Fitting a nanobody to a MarR-type protein

An exposed phenylalanine sits on a helix of our target, an HTH marR-type domain-containing protein, near an acidic loop and strands bearing arginines. The binder is a nanobody modelled across this patch.

Target sequence: MSHPRKNLDTLIHSPVRFSLMAALQNLEDVDFRFLAELLEVSDSTLSQSLTALSDAGLITIRKEPAGRRVRTWVGLTTEGKDAFARHLATLRAILDAGQETTPSAEPPERTTP

Starting nanobody: DVQLVESGGGLVQPGGSLRLSCAASGFTIGGYITGWFRQAPGKEREFIGAIARNSNFAFYAISEKGRFTISRDNSKNTLYLQMNSLRPEDTAVYYCAKGEGPYRIGREDFAYWGQGTLVTVSS

All structures and binding outcomes here are computer predictions, not measurements. Numbering runs sequentially along each chain, without an antibody scheme.

That phenylalanine, target F34, starts out against binder F47, F59, I105 and F110, while the binder's CDR3 loop supplies most of the charge pairs. Each round makes replacements in the baseline, the best binder so far, and they carry forward only if the prediction improves.

Round 1. Y103F+I105P+E108D alters CDR3, where Y103 rests on target E28, I105 makes backbone hydrogen bonds with target D29 and D31, and E108 pairs with target R69 and R71. For binding, the set is predicted to be strongly detrimental. No reliable pose emerges. Proline has no amide hydrogen to donate, so it may break the backbone pairing.

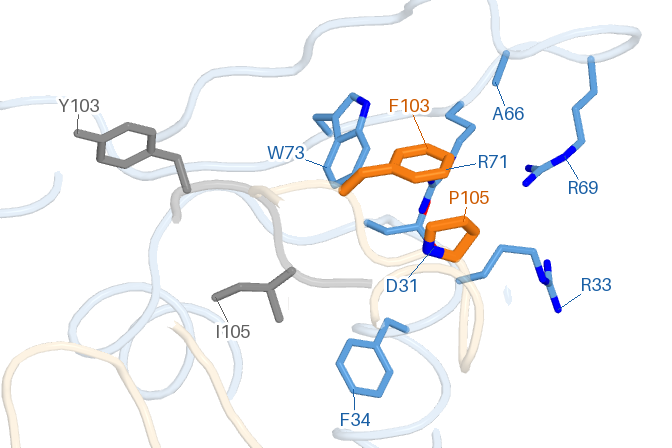
I105P and Y103F overlaid on the earlier pose, with old side chains gray, new ones orange, and target residues including D31 and F34 blue. Each close-up shows one of several predicted models, with close polar atoms joined by dashes; the text goes by what most predictions agree on, which may be fewer bonds.

Round 2. Y103R+R104V+F110M replaces the rings lying against target E28 and F34, plus R104, which touches target W73 and forms salt bridges with target D29 and E64. Interaction is expected to be disfavoured. The binder's placement is uncertain, but valine cannot balance two acidic neighbours, a plausible cost.

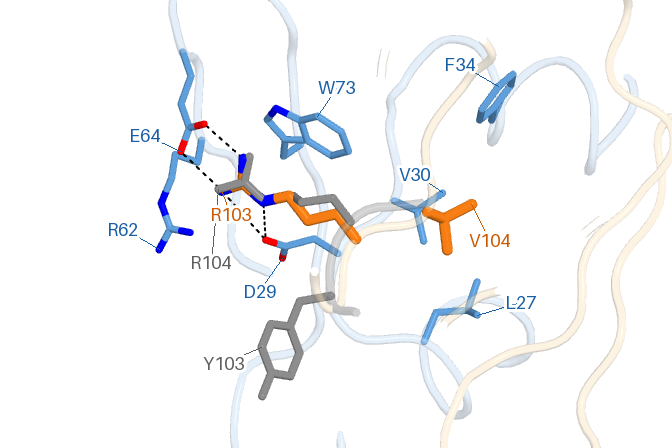
R104V and Y103R near target D29, E64 and W73.

Round 3. R53N+F57S+Y103P reaches into CDR2, where R53 pairs with target E28 and F57 covers target N26 and L27. Y103 also bonds to the backbone of target D29. The modelled hold becomes much looser. With no dependable pose, a lost charge pair, lost packing and a constrained backbone are all suspects.

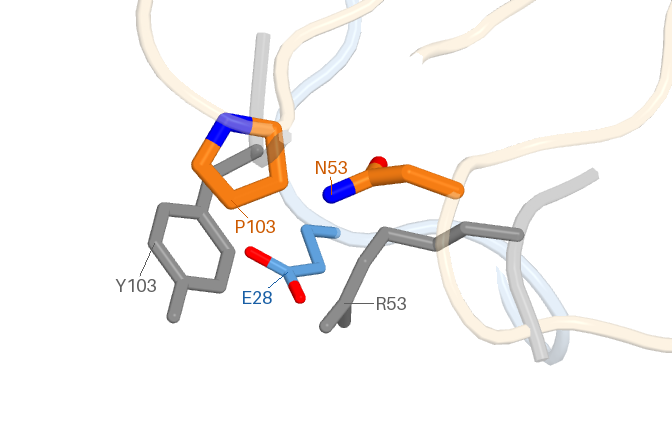
Y103P and R53N beside target E28.

Round 4. G31S+R104Y+I105P changes a CDR1 glycine with no steady contact and two CDR3 residues that grip the target's acidic loop. Predicted affinity is far lower. The new contacts are unresolved, though losing both charge pairing and backbone bonding could explain the drop.

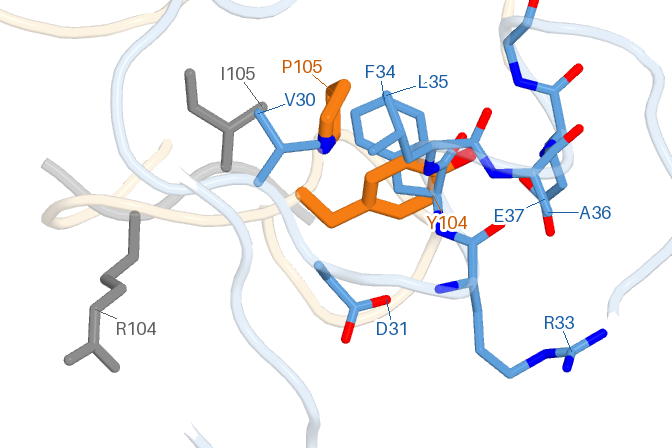
I105P and R104Y on the earlier pose, near target V30, D31 and F34.

Round 5. F57Q+R104F+D109W replaces the binder's contacts with target N26 and L27, its salt bridges to target D29 and E64, and D109's bridge to target R71. The computed complex appears much less stable, with no clear arrangement. The aromatic newcomers probably suit those charged partners poorly.

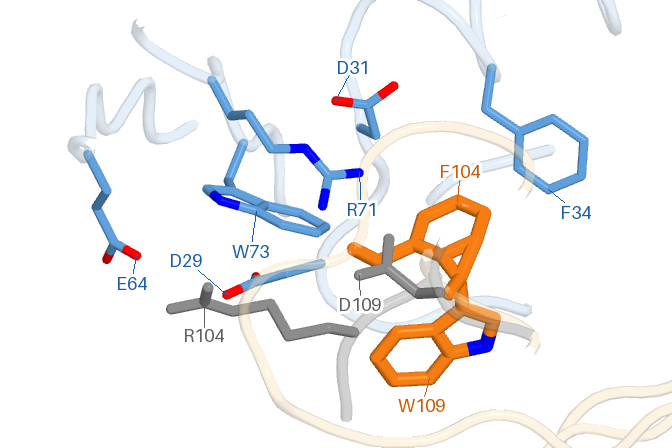
R104F and D109W on the earlier pose, near target D29, E64 and R71.

Round 6. A52I+R107H+D109E edits A52, which grazes target N26 and L27 from CDR2, and the partners of target E37 and R71. The set is predicted to reduce binding sharply, and the binder finds no convincing position. Histidine, shorter and mostly neutral, is likely a weak substitute for arginine opposite target E37.

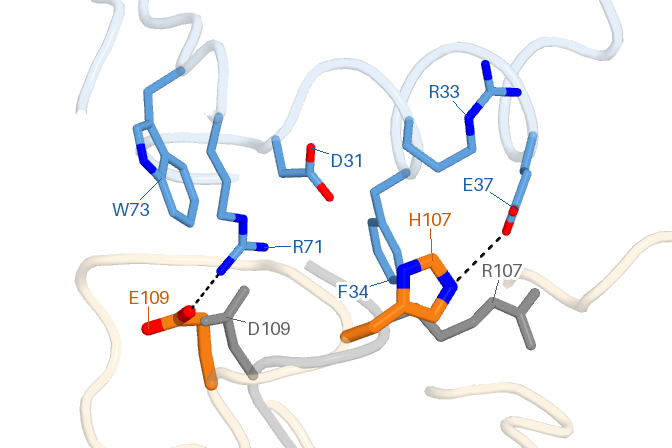
R107H and D109E near target E37 and R71.

Round 7. R53Y+R104I+D109L swaps residues that form salt bridges with target E28, D29, E64 and R71. The computed effect on binding is severely detrimental. No trustworthy structure results, but uncharged replacements would presumably leave these target charges unpaired.

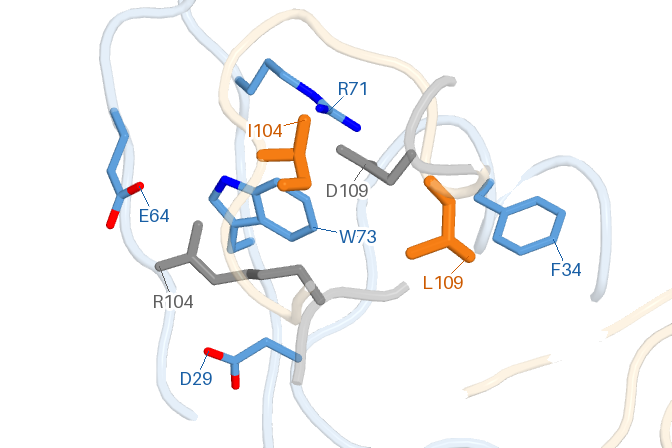
R104I and D109L on the earlier pose, near target D29, E64 and R71.

Round 8. A52T+F57S+E108D changes two CDR2 residues beside target N26 and L27, and the glutamate spanning target R69 and R71. Interaction is strongly disfavoured in the model, and the geometry is left open. Serine may cover too little surface, and aspartate may keep the charge but lack the reach.

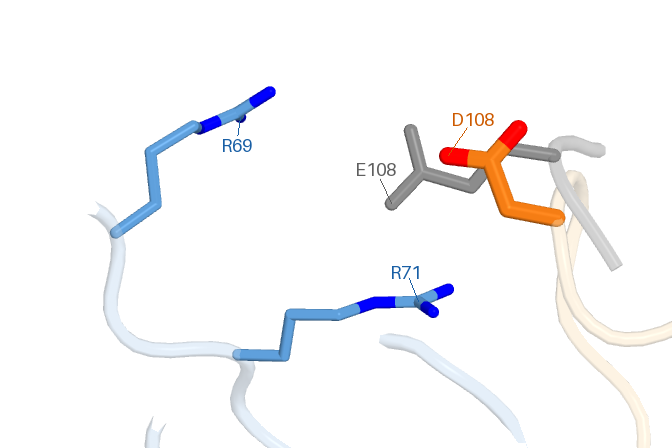
E108D with target R69 and R71.

Round 9. R104Y+G106V+F110W replaces the arginine between target D29 and E64, a glycine brushing target D31, F34 and R71, and a ring on target F34. The predicted grip is far looser. Without a settled pose, crowding is only a guess, alongside the lost charge.

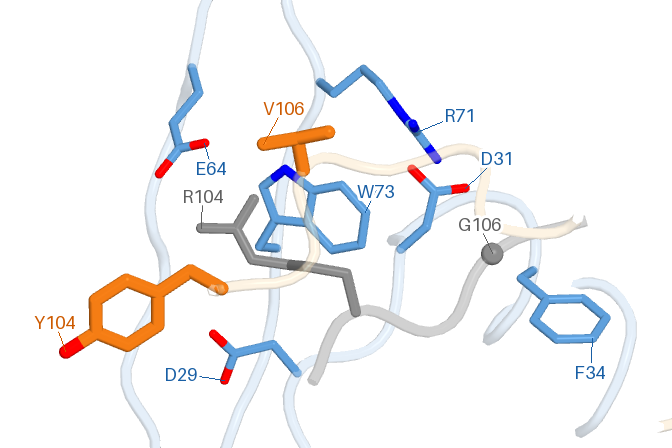
R104Y and G106V on the earlier pose, near target D29, D31 and F34.

Round 10. I33V+Y103R+I105V changes a CDR1 residue with no steady contact, the tyrosine on target E28, and the isoleucine against target L27, V30 and F34. Predicted affinity is higher, and this becomes the baseline. R103 keeps the tyrosine's contacts and adds salt bridges to target E28 and D29. V105 gives up target L27 but retains its other packing and backbone bonds, while V33 stays out of contact. Better charge matching is a plausible reason, though no replacement is isolated. Y103R also appears in round 2, where its companions may have masked a benefit.

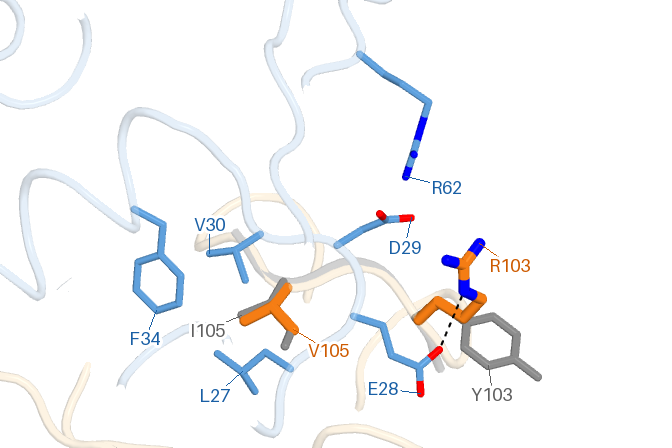
I105V and Y103R near target E28, D29, V30 and F34.

Round 11. R53Y+G106Y+R107N replaces the arginines paired with target E28 and E37, and the glycine near target F34. The modelled complex appears far less stable than the new baseline. Its arrangement is unclear, but lost salt bridges and a bulky ring in a tight spot could both contribute.

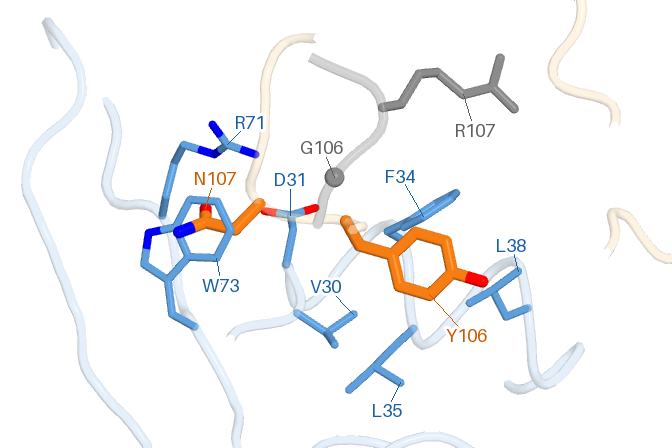
R107N and G106Y on the earlier pose, near target D31, F34 and R71.

Round 12. A52G+R103Y+R104V trims the alanine near target N26 and L27 and replaces the CDR3 arginines facing target E28, D29 and E64. This is expected to reduce binding greatly. No firm pose is found, perhaps because the acidic patch loses much of its countercharge.

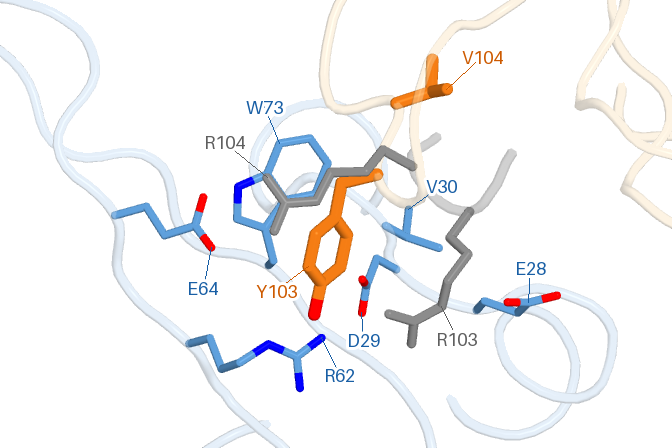
R103Y and R104V on the earlier pose, near target E28, D29 and E64.

Round 13. G30N+N54L+G99L changes one residue in each CDR, none in steady contact with the target. For predicted binding it is beneficial, and all three join the baseline. The new residues make no steady contact either, although binder R107 now leans on target F34. Replacing glycines might steady the loops, but the contacts do not establish a cause.

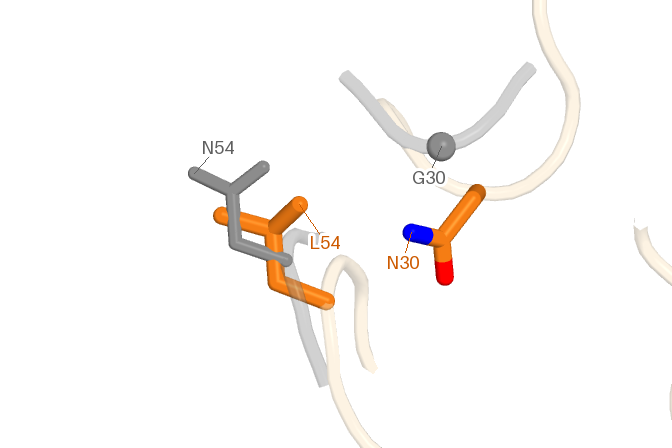
G30N and N54L, with no target residue close enough to draw.

Round 14. R103F+R104M+E108D replaces the arginines at target E28, D29 and E64, and shortens the partner of target R69 and R71. Interaction is predicted to be heavily disfavoured, and new contacts cannot be assigned. Methionine offers much of arginine's length without its charge, which may be what this site needs.

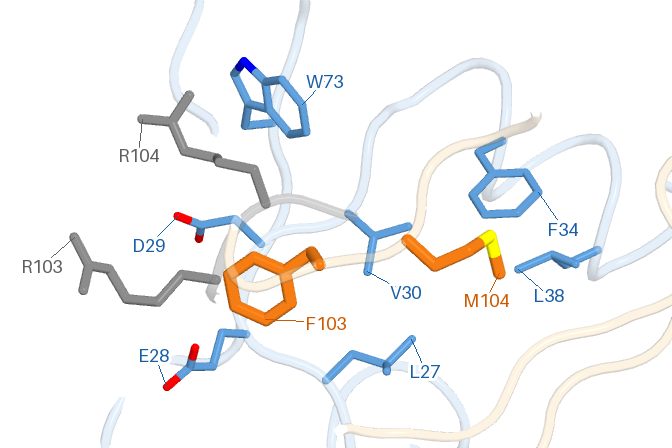
R104M and R103F on the earlier pose, near target E28, D29 and W73.

Round 15. V105W+G106D+R107P rewrites the stretch that bonds to the backbone of target D29 and D31, lies over target F34 and pairs with target E37. The computed hold is much looser, with no credible placement. Tryptophan may be too large, aspartate may repel target D31, and proline cannot make the salt bridge.

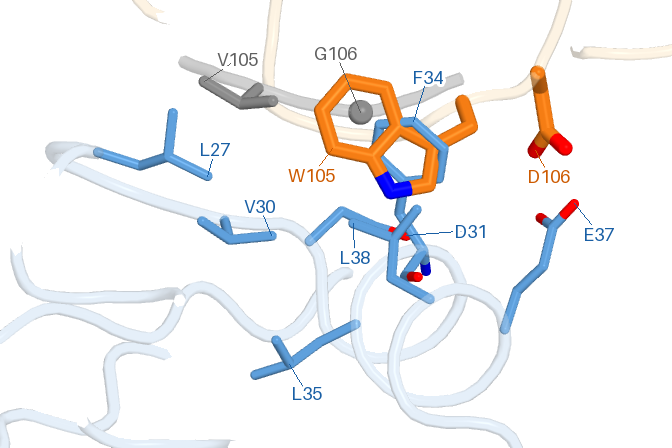
V105W and G106D on the earlier pose, near target V30, D31 and F34.

Round 16. S55T+F57Y+R104L changes S55, which skims target N26, F57, which rests on it, and the arginine serving target D29, E64 and W73. Expected affinity is far lower. The pose is undetermined, but the CDR2 changes are chemically mild, so suspicion falls on the lost arginine.

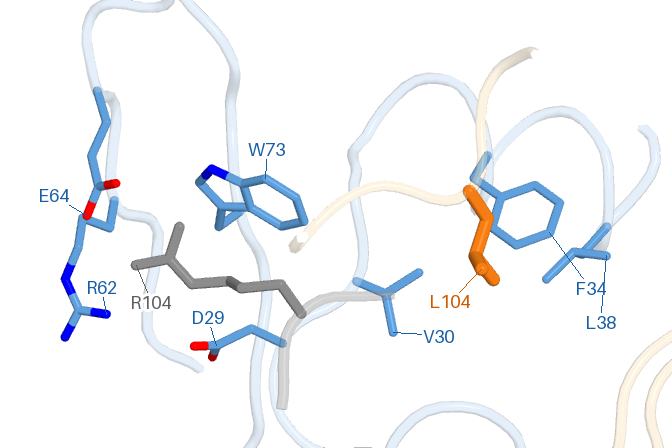
R104L on the earlier pose, near target D29, E64 and W73.

Round 17. F59W+G106V+D109E enlarges the CDR2 ring nestled among target L27, F34 and L38, the glycine near target D31 and W73, and the aspartate paired with target R71. The predicted complex appears much less stable. No well-defined fit emerges, and since charges are unchanged, extra bulk or lost glycine flexibility is the likelier cause.

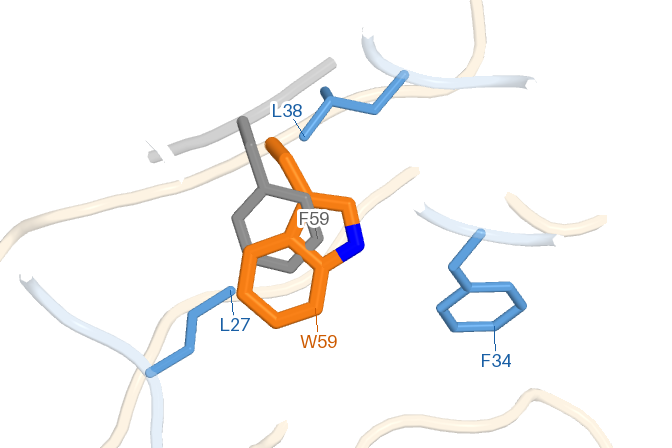
F59W among target L27, F34 and L38.

The best design comes from round 13 and carries G30N+I33V+N54L+G99L+Y103R+I105V. It is predicted to bind far better than the start, with a confidently modelled interface.

Final nanobody: DVQLVESGGGLVQPGGSLRLSCAASGFTINGYVTGWFRQAPGKEREFIGAIARLSNFAFYAISEKGRFTISRDNSKNTLYLQMNSLRPEDTAVYYCAKLEGPRRVGREDFAYWGQGTLVTVSS

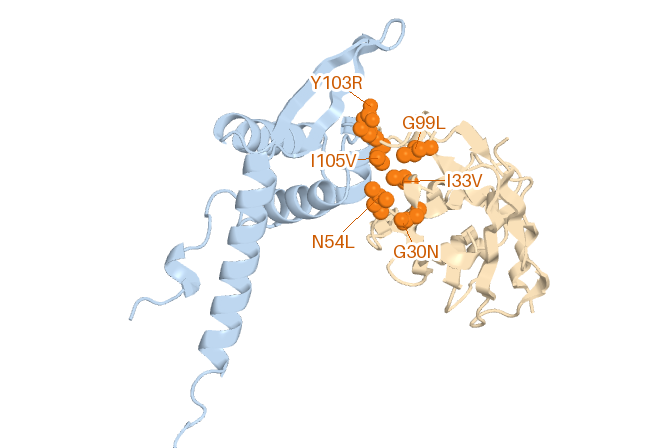
The whole final complex, with the target pale blue, the binder pale orange, and side chains that differ from the start as orange spheres.

What does this target want? The predictions favour a close-fitting cover for target F34, built from the rings of binder F47 and F59, a compact branched residue such as V105, and the long side chain of R107. They also favour backbone hydrogen bonds from binder positions 103 and 105 to the target's acidic loop, with glycine kept at 106 and binder F57 against target N26.

Around that centre, they favour matched charges: binder R53 for target E28, R104 for target D29 and E64, R107 for target E37, E108 for target R69 and R71, and D109 for target R71. Arginine also suits binder position 103, although its salt bridges do not persist in the final model. Loop positions outside the contact surface offer room for predicted gains too.

The predictions argue against uncharged residues at binder position 104, prolines in the contacting stretch of CDR3, added bulk around target F34, and even swaps between aspartate and glutamate at 108 and 109. Because every replacement comes with others, these are recurring patterns, and no single residue's effect is proven.